The target is an EF-hand domain-containing protein: MTYAKHNAKRGAKSAAKKYYKHWAESGLGKGNVLMEARGEKIVRQVEIYGTKMVWADEHAHSDDRFLLADQPVSFLDFDEDDEISAREFEAAWKKAREATGYPV

The starting nanobody, numbered sequentially along its chain, is: DVQLVESGGGLVQAGGSLRLSCAASGFTVGDYNMYWGRQAPGKGREWVSGIKGKTGTIAYASSVKGRFTISRDNAKNTLYLQMNNLKPEDTALYYCARPSSPGTYSLSGNYWGQGTQVTVSS

Computed backbone of the complex, before any changes:
Amino acid sequence: MTYAKHNAKRGAKSAAKKYYKHWAESGLGKGNVLMEARGEKIVRQVEIYGTKMVWADEHAHSDDRFLLADQPVSFLDFDEDDEISAREFEAAWKKAREATGYPV
Amino acid sequence: DVQLVESGGGLVQAGGSLRLSCAASGFTVGDYNMYWGRQAPGKGREWVSGIKGKTGTIAYASSVKGRFTISRDNAKNTLYLQMNNLKPEDTALYYCARPSSPGTYSLSGNYWGQGTQVTVSS
């Protein structure tokens, strides 16, 4: 397999996707952030603060104050305990899209 | 109240240098991961450089590596960006950012300053 054959960005690997969840705090209160990573890039993100949810991907976002993370994954201090399954991320993504009136 | 105030922007010729400052209040700069980002007119945000609060580990975007240097002065509670060998492509509104909490590194919901404009003429 060659990572260069995918339409991934130059220097990015087309490695298996990884998913993270970490506690978070914002102007919406205390909650959690969930992220989908592809190599060093965050490509989808959900934040949940009680009943309030926001999401972002490479093209759009539900709230201008809550944009997709632009830091490289290695700069984000996730560890093994922060990893979650694709299933858990997808469930949160669907819920956040539904809660903000977007297609699931 | 968390507040970030950027300064030091301006008009500079290509090849020149500028030093940006981000004066912080309401928190201790050394306790948080912090970063500089920039946004050119009509373009999305671009992460430029960051420094981790506890470890002091520094990272740069490839487009600025070798030309820009991030640093901090905890006594002055201030984050800096030294920009050397400036290019027209570096023209942007530069802002500093802090994550919402010490345990949440470099996530959405950051506190941001108003930014300081850097304009590089050819």

All structures and effects on binding described here come from computed models of the complex, not from measurements.

The first candidate combines G30S in CDR1, T57D in CDR2 and G109E in CDR3. G30 has no stable contact, T57 grazes the target's F75, and G109 grazes its R65 and F66. With these mutations, the binder is expected to bind more tightly, and it becomes the template for further changes. E109 rests against target S26 and F66 and hydrogen-bonds to the G27 backbone, while binder L107 leaves target V33. Since S30 and D57 make no lasting contact, the glutamate is the likeliest contributor, though it is not tested alone.

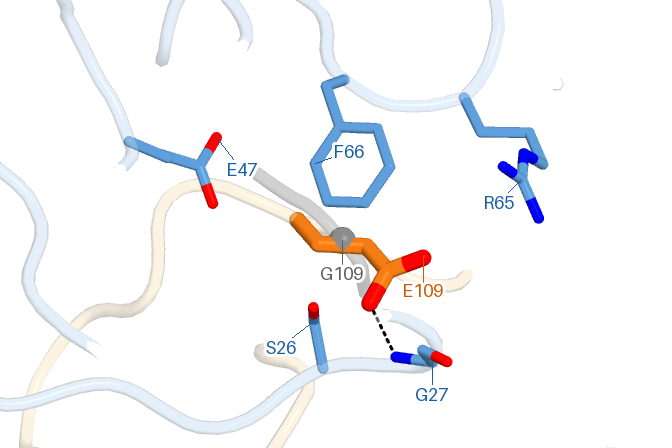
G109E near target S26, G27, R65 and F66, with the old side chain gray, the new one orange and target residues blue. Dashes in these pictures mark polar contacts in a single prediction; the text follows the consensus of the predictions, so the two can differ.

N110R changes a CDR3 asparagine that has no regular partner on the target. It is predicted to make no difference to binding, and the template stays. The arginine forms a salt bridge with target D70 and hydrogen-bonds to Q71 and the backbone of L67 and L68. The cost of desolvating and ordering a long, charged side chain may cancel these gains.

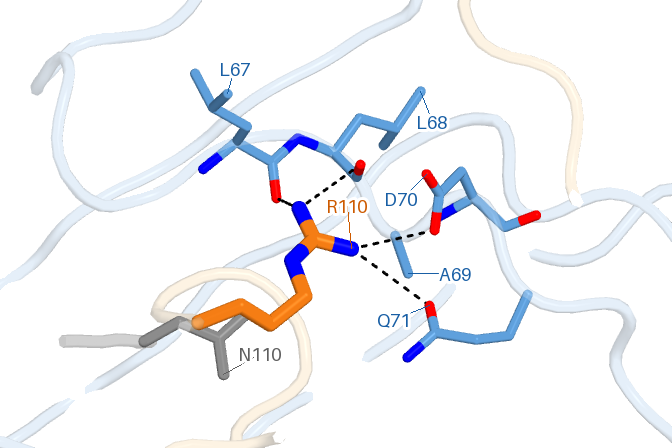
N110R beside target L67, L68, D70 and Q71.

Next come N33V and Y35H in CDR1, with S101E in CDR3. N33 touches target F75 and hydrogen-bonds to D77; Y35 lies against D70 and Q71, hydrogen-bonding to D70; S101 brushes W23 and E25. The modeled complex suggests that this set loosens binding relative to the template. V33 and H35 both touch F75, E101 only skims E25, and the pose shifts, parting framework R45 from target L68 and D70. Lost polar contacts may be responsible, but no single mutation can be blamed.

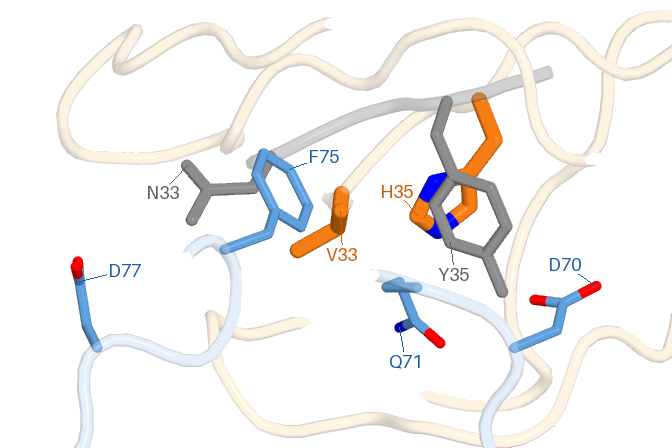
Y35H and N33V with target D70, Q71, F75 and D77.

Y35G alone removes the ring that lies on target D70 and Q71 and the hydroxyl that bonds to D70. The binder is expected to bind less tightly. Glycine offers no replacement contact, and framework R45 and Y95 also lose contacts around D70, so the tyrosine may help organize this whole patch.

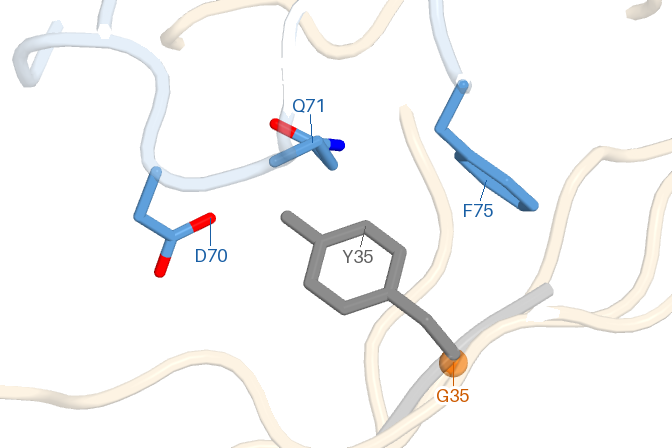
Y35G with target D70, Q71 and F75.

L107P replaces a CDR3 leucine that only just reaches target Q71. It is predicted to improve binding greatly, and this candidate becomes the template. The proline sits against target L67 and D70 in a shifted pose. Binder P102 now meets target W23, and G103 and T104 hydrogen-bond to the backbone of target E25, while framework R45 gives up L68 and D70. Proline's restricted backbone plausibly favors a loop shape that fits along the target's strand.

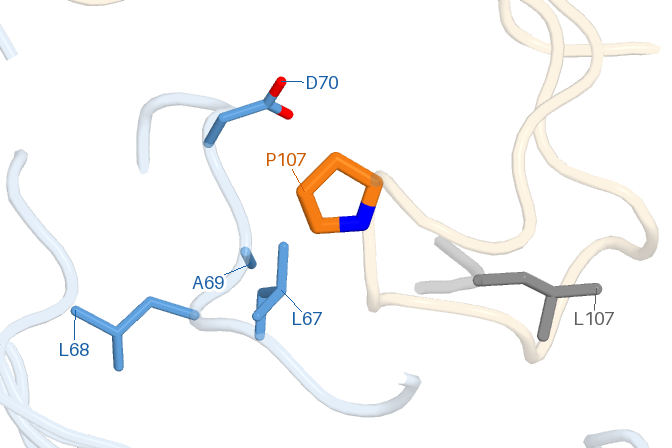
L107P near target L67 and D70, with the old binder superimposed on the new pose.

The next candidate carries M34F in CDR1 with P102L and P107F in CDR3. M34 grazes target F75, P102 rests on W23, and P107 on L67 and D70. The model suggests much looser binding than the template's. F34 remains marginal, L102 moves to target H22, and F107 hardly reaches R65 and L67. As the pose shifts, framework R45 regains target D70, but binder T104 loses E25 and Y105 loses H22 and V33. Removing the prolines may undo the loop's fit, although the mutations are not separated.

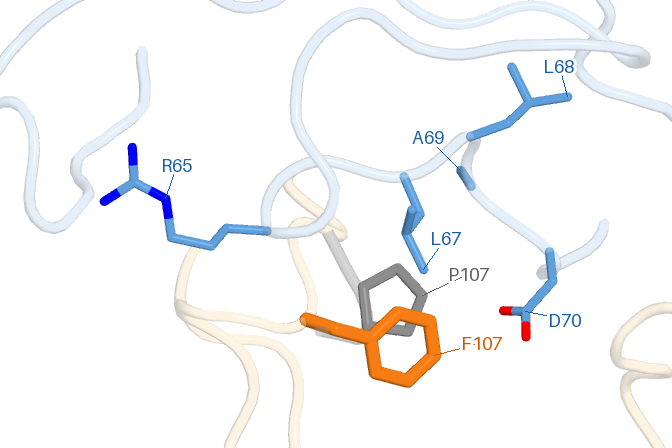
P107F with target R65, L67 and D70.

N33D puts a charge on the CDR1 residue that touches target F75 and hydrogen-bonds to D77. With it, the binder is expected to bind about as tightly, so the template is unchanged. The aspartate makes no stable contact, perhaps repelled by D77, but a new hydrogen bond from binder K52 to the F75 backbone may compensate.

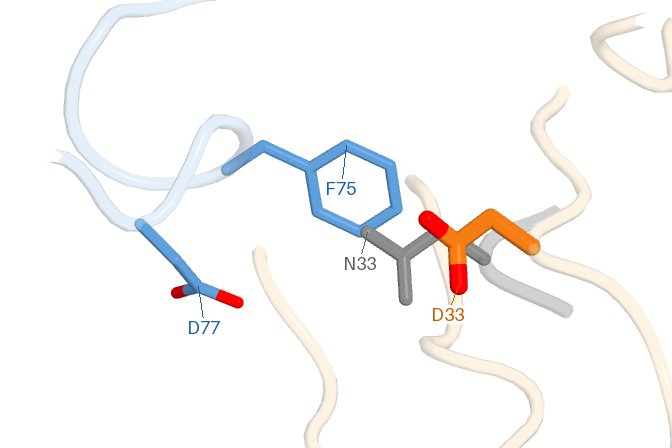
N33D beside target F75 and D77.

P99Y replaces a CDR3 proline in glancing contact with target Q71. It leaves predicted binding essentially unchanged and is not kept. The tyrosine lies against Q71 and F75, binder A59 reaches F75, and binder Y105 bonds to the backbone of target W23. However, binder N33 loses its bond to D77 and Y35 loses D70, which looks like an even trade.

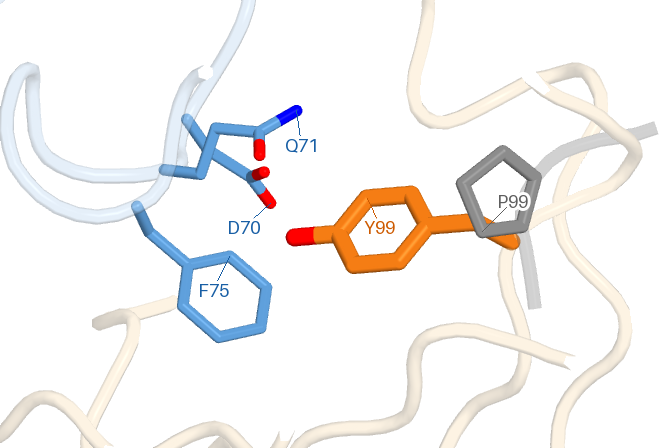
P99Y with target D70, Q71 and F75.

I58P alters a CDR2 residue with no persistent target contact. The modeled complex suggests that it tightens binding, and it joins the template. The proline does not engage the target either, but its neighbor A59 now settles against target F75. The effect is presumably indirect, through the shape of the local backbone.

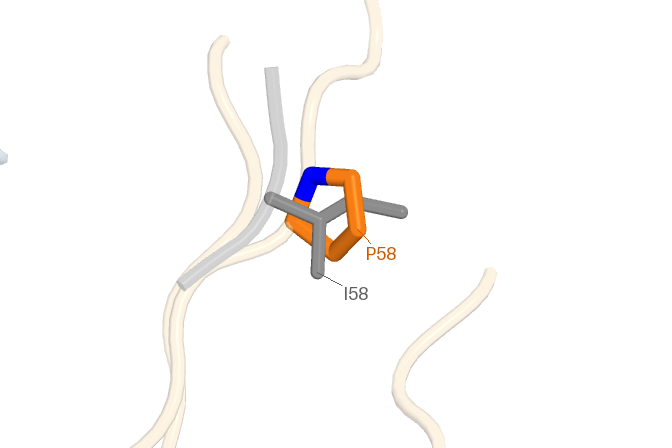
I58P, with no target residue close enough to be drawn.

Y35W, T104G and S106N come together. Y35 contacts target D70 and Q71, T104 bonds to the E25 backbone, and S106 bonds to the R65 and L67 backbone while touching F66. With these mutations, the binder is expected to bind far less tightly. W35 lies on Q71 and F75 without the D70 bond, G104 skims L76 and D77, and N106 skims Q71. Binder G103 and Y105 also lose contacts. The small hydroxyl side chains may be what pins CDR3 to the target's backbone, though the bulkier tryptophan could share the blame.

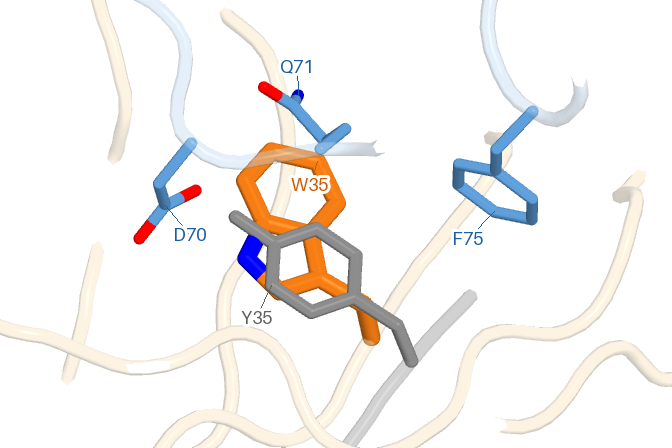
Y35W with target D70, Q71 and F75.

A59F enlarges the CDR2 alanine that rests on target F75. It is predicted to impair binding severely. The phenylalanine reaches P72 as well as F75, but framework W47 loses F75 and instead bonds to target D70, which binder Y35 releases. The ring seems to crowd an arrangement that alanine leaves intact.

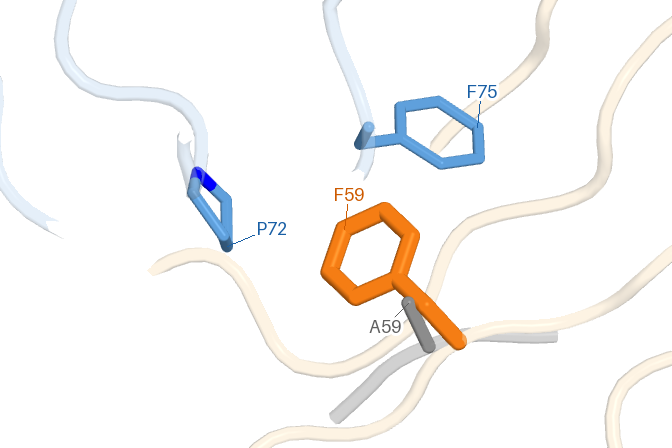
A59F beside target P72 and F75.

I51F, also in CDR2, changes a residue at the fringe of target F75. The model suggests no real change in binding, and the template keeps its isoleucine. The phenylalanine is equally peripheral, so its extra bulk apparently adds nothing to the interface.

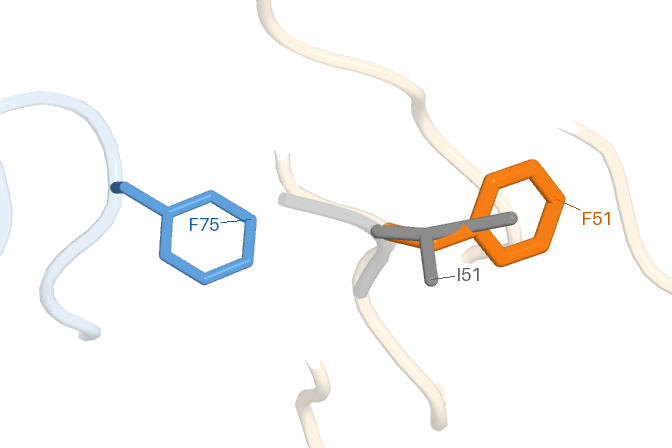
I51F near target F75.

Another candidate combines M34E, A59W and the reversion P107L. M34 brushes target F75, A59 sits against it, and P107 lies on L67 and D70. The binder is expected to bind far less tightly. No reliable pose emerges, so contacts cannot explain the result, although the single mutations already argue against bulk at 59 and leucine at 107.

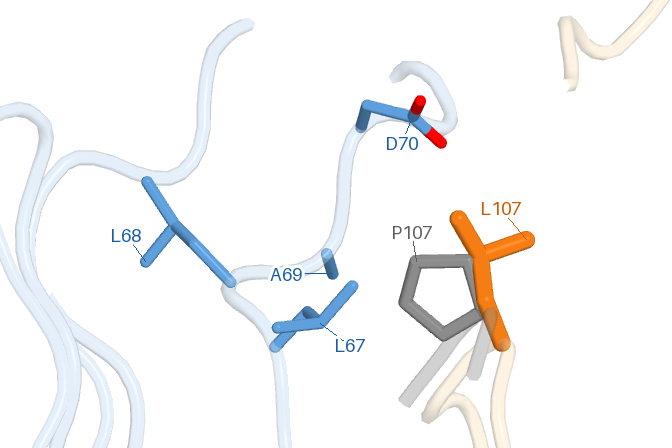
P107L with target L67, L68, A69 and D70.

D31S removes a CDR1 charge that has no steady partner on the target. It makes no real difference to computed binding and is not carried forward. The serine finds no partner either, as one would expect outside the interface.

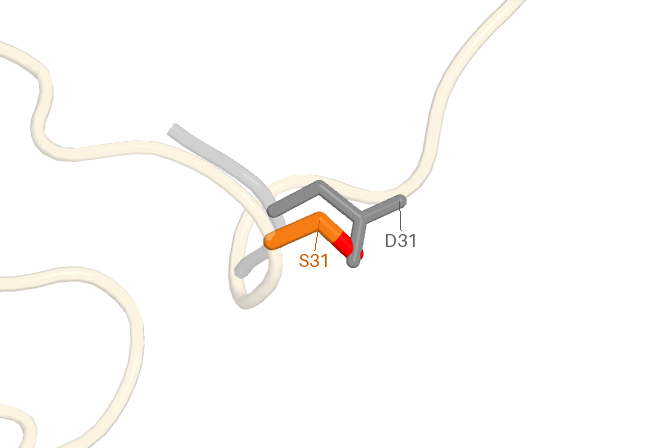
D31S, with no target residue near enough to be drawn.

The reversions S30G and E109G are next combined with T104S. S30 makes no stable contact, E109 touches target S26, and T104 bonds to the E25 backbone. The modeled complex suggests much looser binding than the template's. Neither glycine engages the target, and in a shifted pose S104 lies against target D77. Binder G103 loses E25 and Y105 leaves V33 and M35, while framework R45 returns to L67, L68 and D70. The threonine's methyl group, the glutamate or both may help hold CDR3 in place.

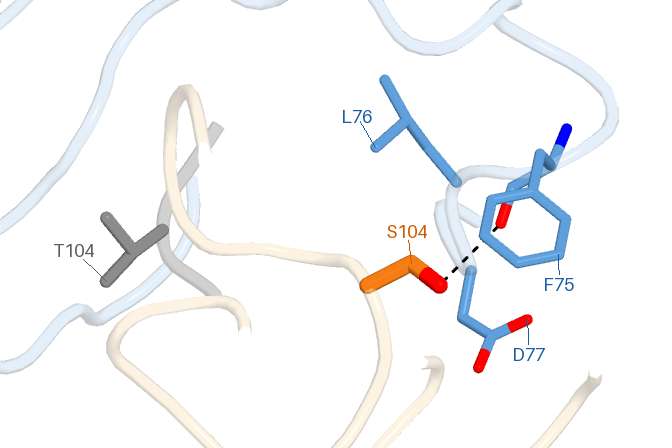
T104S near target F75, L76 and D77, with the old binder superimposed on the new pose.

Y105R replaces a CDR3 tyrosine that hydrogen-bonds to target H22 and nestles among A24, V33, M35, L76 and F78. With it, the binder is expected to bind far less tightly. The arginine keeps H22 and F78, contacts D77 and forms salt bridges with D79 and D82. But the pose shifts, and binder G103, T104 and S106 lose bonds to the backbone of target E25 and R65. New charge pairs apparently cannot make up for withdrawing an aromatic ring from a hydrophobic pocket.

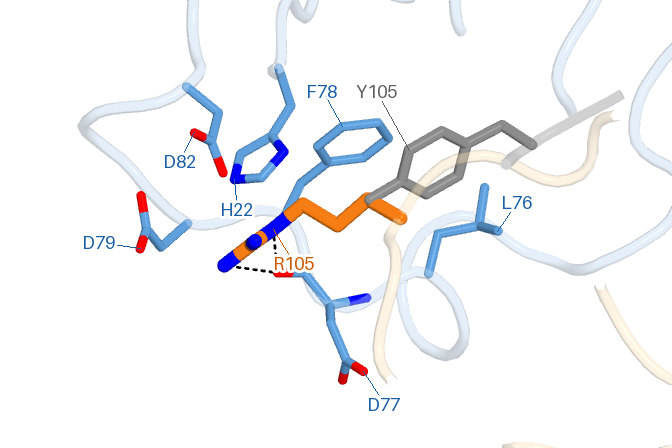
Y105R with target H22, L76, D77, F78, D79 and D82.

The best design carries G30S, T57D, I58P, L107P and G109E, has a confidently modeled interface, and is predicted to bind far better than the starting nanobody: DVQLVESGGGLVQAGGSLRLSCAASGFTVSDYNMYWGRQAPGKGREWVSGIKGKTGDPAYASSVKGRFTISRDNAKNTLYLQMNNLKPEDTALYYCARPSSPGTYSPSENYWGQGTQVTVSS

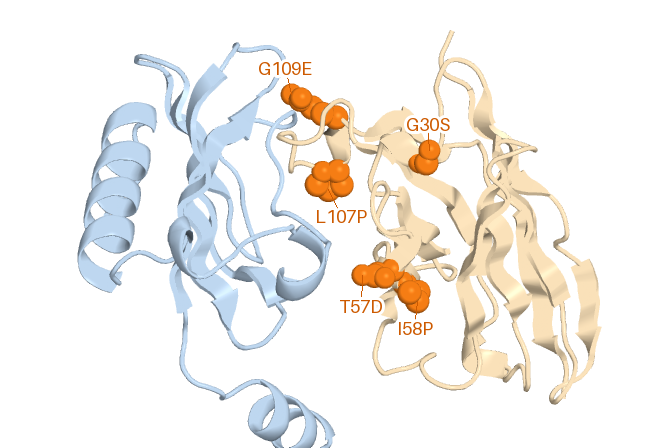
The final complex, with the target pale blue, the binder pale orange and side chains that differ from the start as orange spheres.

For this target, the predictions favor a CDR3 that fills the hydrophobic pocket around target V33 and M35 and hydrogen-bonds to the nearby backbone. Tyrosine at binder position 105 and proline at 107 have the clearest support. Around them, P102 covers target W23, G103 and T104 bond to E25, the small serines at 106 and 108 hold the loop from R65 to L67, and E109 meets S26, though none of these is tested alone.

A second patch, from target D70 to D77, is served by binder Y35, W47, K52 and A59. Here the models prefer tyrosine at 35, a small side chain at 59 and proline beside it at 58, with W47 covering target P72 and F75 and K52 pairing with D77. They disfavor bulk at 59, stripping the side chain from 35 and arginine at 105. Extra salt bridges bring no predicted benefit in themselves, and are a poor exchange when CDR3 loses its hold on the target's backbone.